The target was 5-formyltetrahydrofolate cyclo-ligase from Bacillales.

Target sequence: MMNKKEIRVYVREQFSMLASEEREKRGREIHGELFGQSFWKQARIVAVTVDTYQEIPTRPIIEKAWREGKTIVVPKVDRERHQLDFYTLTSFLHLENGNHGLQEPMPSKCEQIAKENIDFVIVPGLAFNRAGYRIGFGGGYYDRFLENYQGKTAALAFSFQLFPSLPIETHDLPVHHLVTEQA

Starting minibinder, 73 residues: SKLERLIDMYFRVLSIYLGVKASYKKTLKEYKASGGGPKAKKLAEELDQLKDMMRANIKFLAQIVREIIAVLQ

All structures and outcomes described here came from computed predictions of the interface, not from measurements of binding.

## Candidate 1: S23N

S23N, in the binder's first helix, came out far behind the starting design in the prediction. The serine had rested against target H100 and formed a hydrogen bond to its backbone. With asparagine, the binder could not be placed reliably on the target, so no new contacts could be read. The longer amide may not have fitted a space suited to a small hydroxyl group. The starting design remained the incumbent.

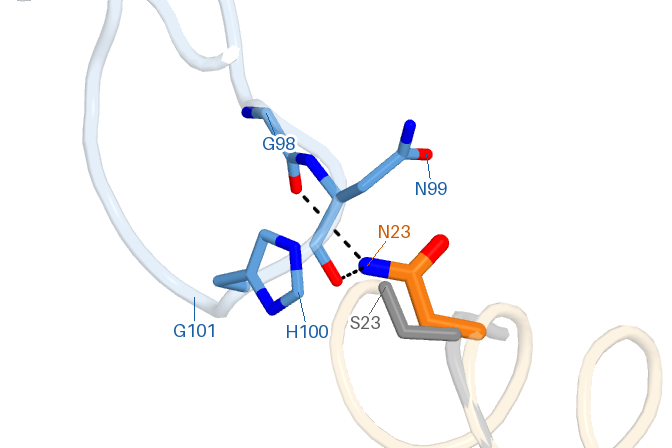
The S23N edit beside target G98, N99, H100 and G101, with the old side chain in gray, the new one in orange and target residues in blue. Each close-up shows one of several predicted models, with close polar atoms joined by dashes; the text follows the consensus of the predictions, so the two can differ.

## Candidate 2: E30K+A56I

With E30K+A56I, predicted binding was essentially unchanged. Reversing the charge at binder position 30, in the first helix, removed a salt bridge to target R79. In the second helix, isoleucine kept alanine's contact with target R12 but lost the backbone hydrogen bond to target S16. Elsewhere, binder N57 gained a hydrogen bond to target Q54, while binder Q49 drew away from target R8. Either the changes offset one another or they mattered little, and neither edit was kept.

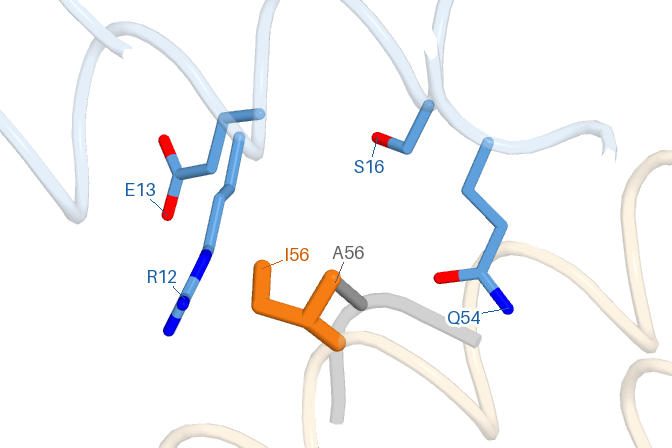
The A56I edit with target R12, E13, S16 and Q54.

## Candidate 3: T27I

The first-helix edit T27I was predicted to improve binding. Threonine had made no persistent contact with the target, and isoleucine only grazed target R79. So light a touch hardly explained the gain, although isoleucine's greater hydrophobicity and better helix propensity may have helped. This candidate became the incumbent.

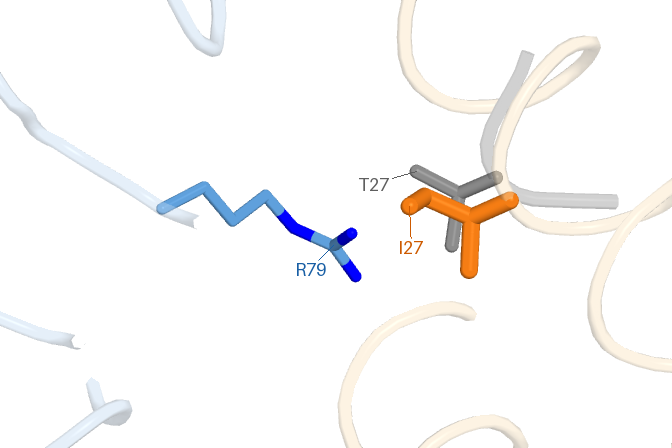
The T27I edit near target R79.

## Candidate 4: Y31K

Y31K left predicted binding about where it had been. Neither the tyrosine nor the lysine at this first-helix position engaged the target consistently, which probably explained why an aromatic ring could give way to a flexible, charged chain with so little effect. The incumbent kept Y31.

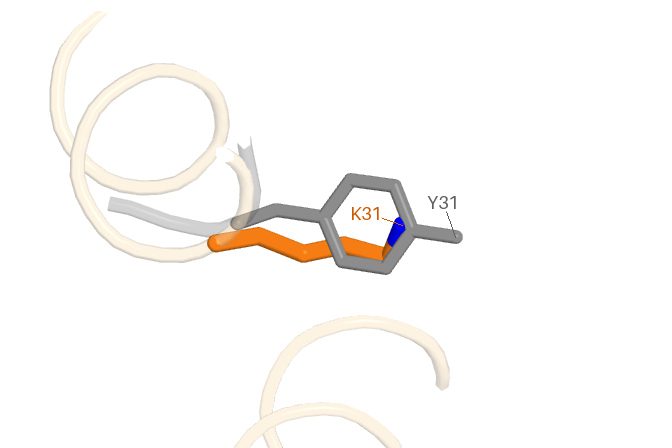
The Y31K edit, with no target residue near enough to draw.

## Candidate 5: D48Y

In the second helix, D48Y was predicted to impair binding severely. The aspartate had formed a salt bridge with target K5, whereas the tyrosine lay against that lysine without offering an opposite charge. Binder D52 also left K5 and paired with target R12. Stripping K5 of its acidic partners was the likely cost, and the edit was discarded.

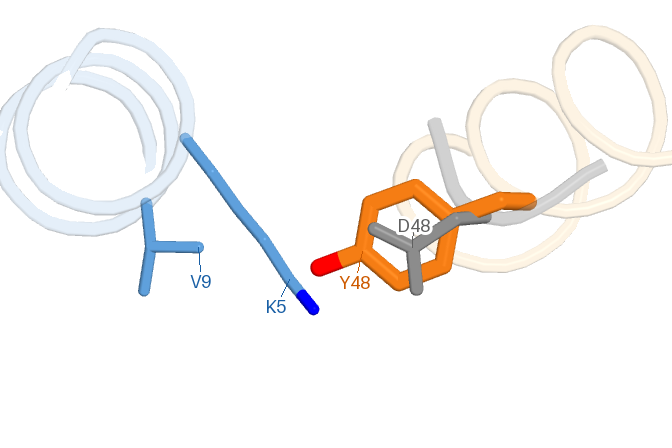
The D48Y edit with target K5 and V9.

## Candidate 6: F60H

F60H came out ahead of the incumbent in the prediction. The phenylalanine, in the second helix, had nestled against target S16 and Y53. Histidine preserved those contacts and added a hydrogen bond to target Q54. Its ring is flat like phenylalanine's but carries nitrogens that can donate or accept hydrogen bonds, a combination that appeared to suit this partly polar patch. The edit was carried forward alongside T27I.

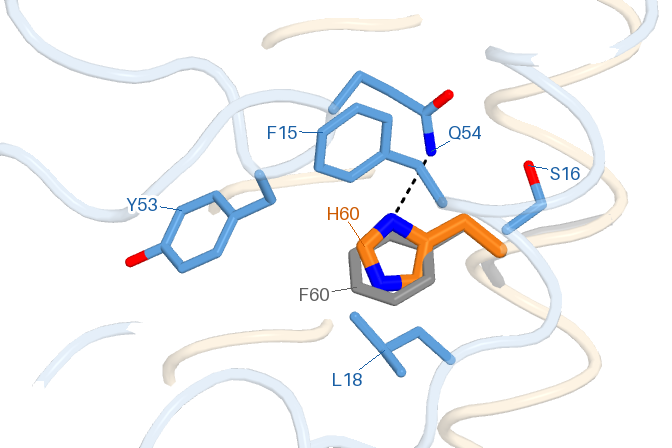
The F60H edit among target F15, S16, L18, Y53 and Q54.

## Candidate 7: M53E

Predicted binding was reduced by M53E. The second-helix methionine had brushed target R12 and H100. Glutamate settled against R12, but no salt bridge appeared despite their opposite charges. Meanwhile, binder S23 lost a hydrogen bond to target H100, and binder K2 lost close contact with target E21. These losses, perhaps with the cost of partly burying a carboxylate, seemed to outweigh the closer fit. M53 was retained.

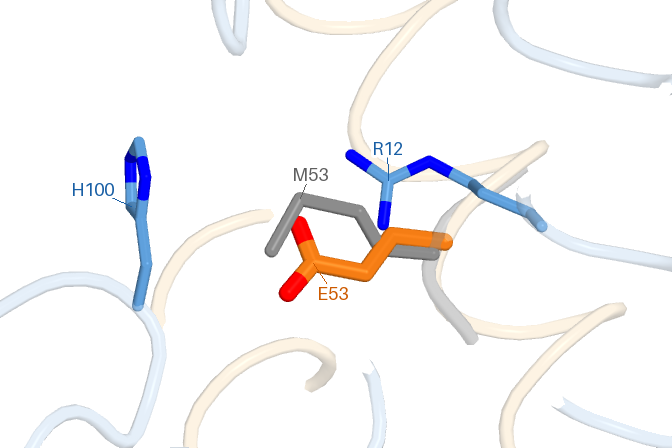
The M53E edit with target R12 and H100.

## Candidate 8: Q49W+D52W

Together, Q49W+D52W were predicted to diminish binding greatly. In the incumbent's second helix, Q49 had lain along target R8 and hydrogen-bonded to the backbone of target F137, while D52 had formed a salt bridge with target K5. The candidate gave no trustworthy bound arrangement. Bulky indoles in place of these polar groups may have crowded the interface, but the effect could not be assigned to either edit alone. Both were dropped.

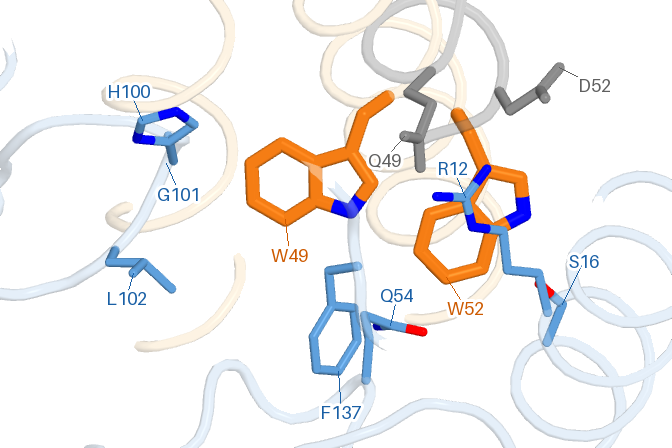
The Q49W+D52W edits with target R12, S16, Q54, H100, G101, L102 and F137.

## Candidate 9: Q49H

The single edit Q49H came out far behind in the prediction. Histidine still lay against target R8 and also met target G138, and binder I27 made firmer contact with target R79. However, the hydrogen bond to the backbone of target F137 was gone. Taken with the tryptophan candidate, this suggested that the site needed the reach and flexibility of glutamine's amide, which a rigid ring could not supply. Q49 stayed.

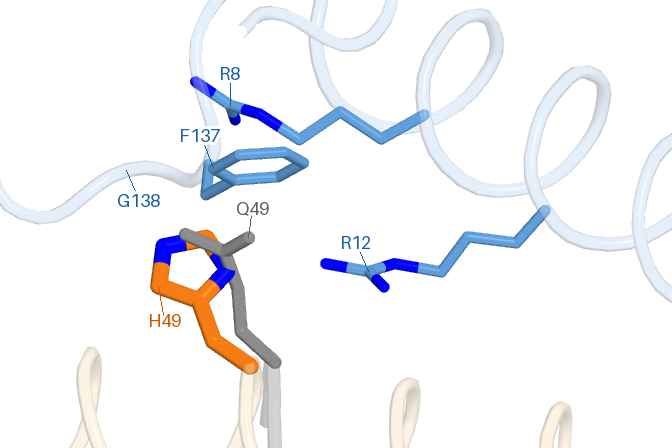
The Q49H edit with target R8, R12, F137 and G138.

## Candidate 10: L50S

L50S, in the second helix, was predicted to impair binding. Leucine had pressed against target H100, whereas the short, polar serine made no lasting contact with the target. Binder S23 and E46 both lost hydrogen bonds to H100 as well. The leucine may therefore have held the histidine where its polar partners could reach it. The edit was not kept.

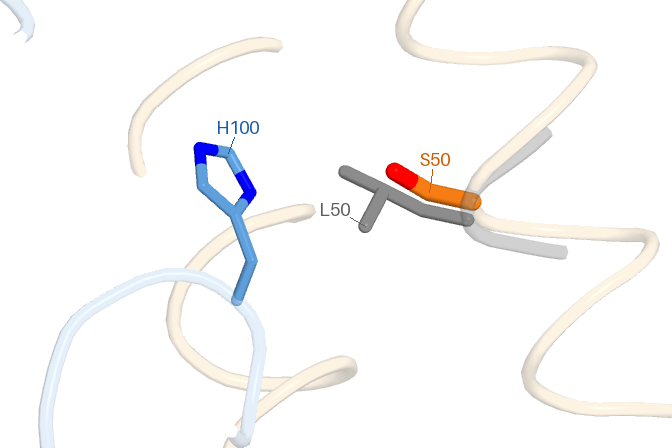
The L50S edit beside target H100.

## Candidate 11: L6F+D52N

For L6F+D52N, predicted binding was sharply reduced. In the first helix, phenylalanine skimmed target S20 much as leucine had. In the second, asparagine gave up the aspartate's salt bridge to target K5 and made only glancing contact with target V9 and R12. Close contacts also lapsed between binder K2 and target E21, and between binder E67 and target A19. The missing charge was a plausible cause, though a contribution from L6F could not be excluded. The incumbent stood.

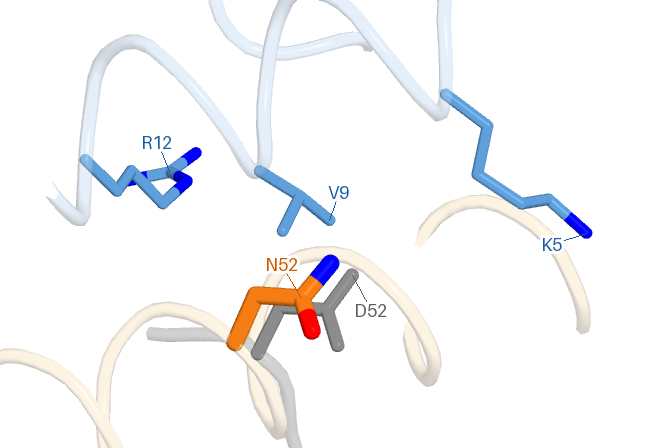
The D52N edit with target K5, V9 and R12.

## Candidate 12: L50Q

L50Q was predicted to diminish binding by a large margin. Glutamine, like leucine, lay against target H100. Yet binder S23 lost both a hydrogen bond and close contact with that histidine, and binder Q49 no longer rested on target R8. Merely reaching H100 was evidently insufficient, and leucine's branched, nonpolar shape seemed to support the surrounding contacts in a way that an amide did not. L50 was retained.

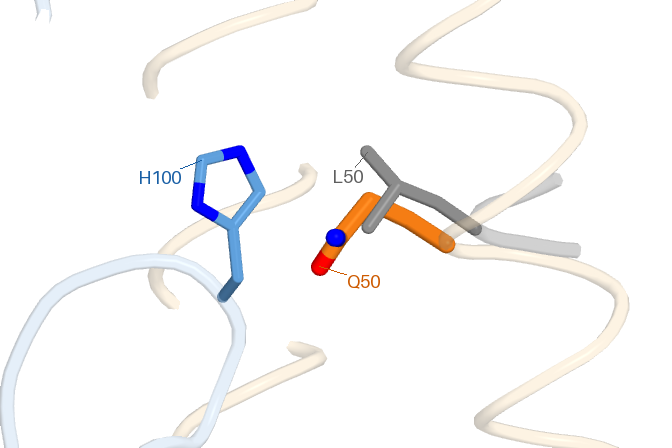
The L50Q edit beside target H100.

## Candidate 13: E30Y+N57Y

The pair E30Y+N57Y was predicted to boost binding. In the second helix, N57 had only skirted target Q54. Tyrosine fitted against Q54 and extended to target T52, where its hydrogen bonding included the backbone. In the first helix, Y30 exchanged glutamate's salt bridge with target R79 for a faint contact, and binder K2 lost close contact with target E21. The reach and hydroxyl group of Y57 offered the likeliest explanation, but neither edit was tried alone. Both entered the incumbent.

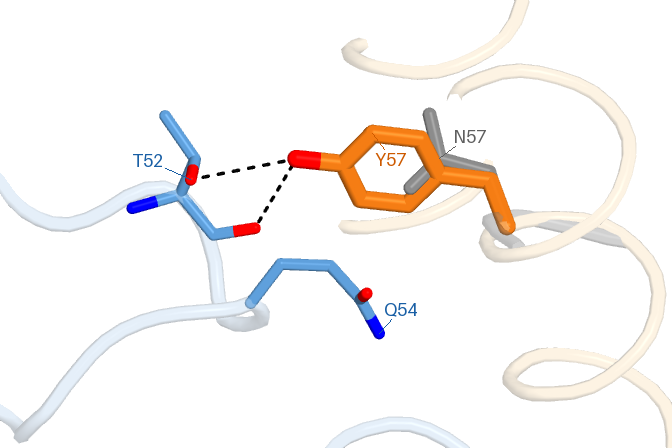
The N57Y edit with target T52 and Q54.

## Candidate 14: Y57H

Against the new incumbent, Y57H came out far behind in the prediction. Histidine stayed against target Q54 but made none of tyrosine's hydrogen bonds to target T52. Binder Q49 also lost its bond to the backbone of target F137, and binder M53 slipped from target R12. Because only position 57 had changed, the result supported a role for the tyrosine itself, probably because a shorter ring could not span the distance to T52. Y57 stayed.

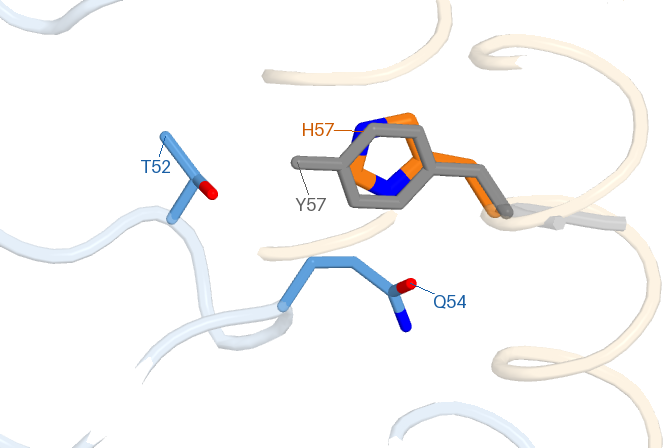
The Y57H edit with target T52 and Q54.

## Candidate 15: K51Q

Predicted binding was about the same after K51Q. Although this position lay in the second helix beside L50 and D52, neither lysine nor glutamine held a contact with the target. Binder M53 lost its close fit with target R12 at no evident cost, suggesting that this contact was a minor one. The edit was not adopted.

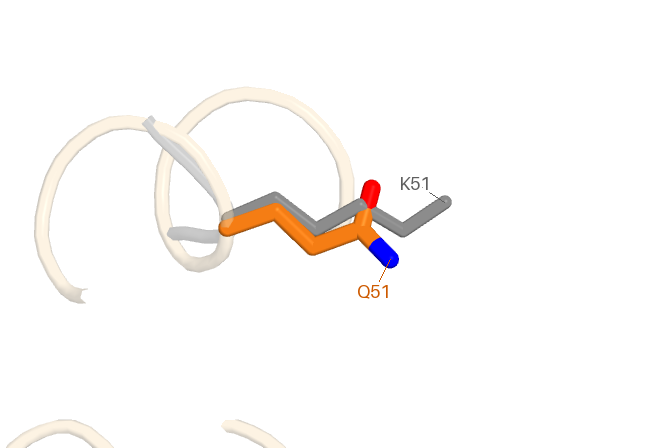
The K51Q edit, with no target residue close enough to show.

## Candidate 16: L50A

With L50A, predicted binding was greatly reduced. Alanine lost leucine's contact with target H100, binder E46 lost its hydrogen bond to the same residue, and binder M53 parted from target R12. A nonpolar side chain apparently needed enough bulk to serve here, although the contacts did not explain why alanine fared worse than serine. The incumbent kept its leucine.

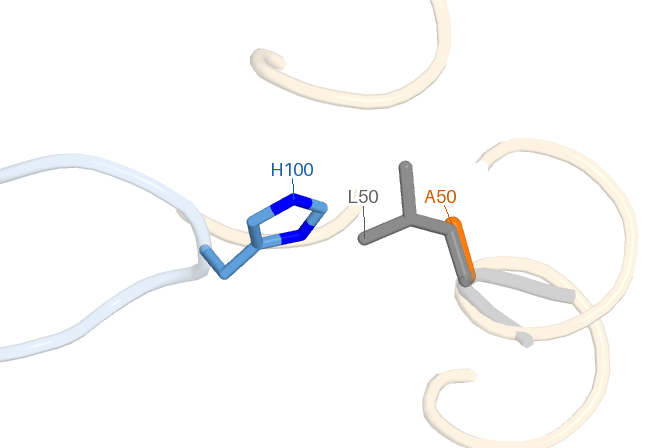
The L50A edit beside target H100.

## Candidate 17: M9L+D52L

M9L+D52L came out behind in the prediction. In the first helix, L9 kept methionine's contact with target Y53 but not with target S20. In the second, L52 lay against target K5 and V9 in place of aspartate's salt bridge. Binder D48 also lost its salt bridge to K5, and binder Q49 its hydrogen bond to the backbone of target F137. Nonpolar contact seemed a poor substitute for charge pairing, though the edits' effects could not be separated. Neither was kept.

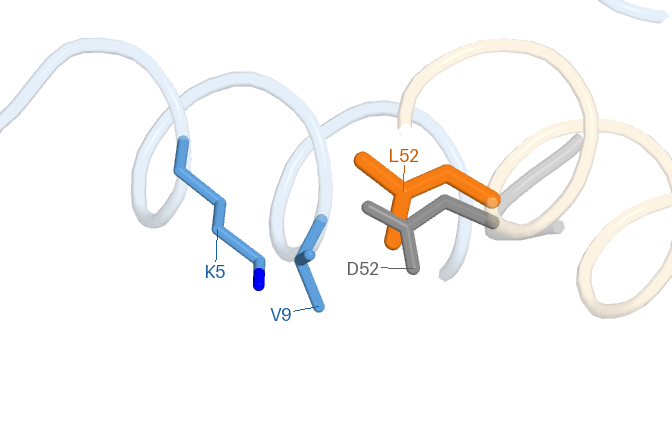
The D52L edit with target K5 and V9.

## The final design and the target's preferences

The best design was candidate 13, which carried T27I+E30Y+N57Y+F60H and came out far ahead of the starting design in the prediction.

Final sequence: SKLERLIDMYFRVLSIYLGVKASYKKILKYYKASGGGPKAKKLAEELDQLKDMMRAYIKHLAQIVREIIAVLQ

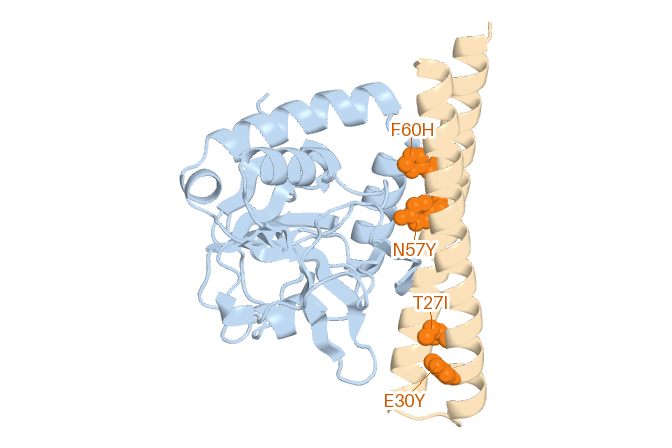
The whole final complex, with the target in pale blue, the binder in pale orange and the side chains that differ from the start as orange spheres.

The predictions favored a closely fitted setting for target H100, with a small serine at binder position 23, a bulky nonpolar leucine at 50 and a hydrogen bond from E46. Nearby, they favored aspartate at 48 facing target K5, and glutamine at 49 reaching the backbone of target F137. An acid at 52 also appeared valuable, although it was only ever replaced alongside another edit.

Around target T52, Y53 and Q54, the preference was for rings able to form hydrogen bonds: tyrosine at binder position 57 and histidine at 60. Binder M9, V13 and I16 supplied nonpolar contact with Y53, though their individual worth was untested. Isoleucine was preferred to threonine at binder position 27, while 31 and 51 tolerated the edits tried, and the salt bridge from 30 seemed dispensable.

The predictions disfavored asparagine at binder position 23, small or polar residues at 50, rings at 49, glutamate at 53, a shorter ring at 57, and designs that withdrew negative charge from target K5.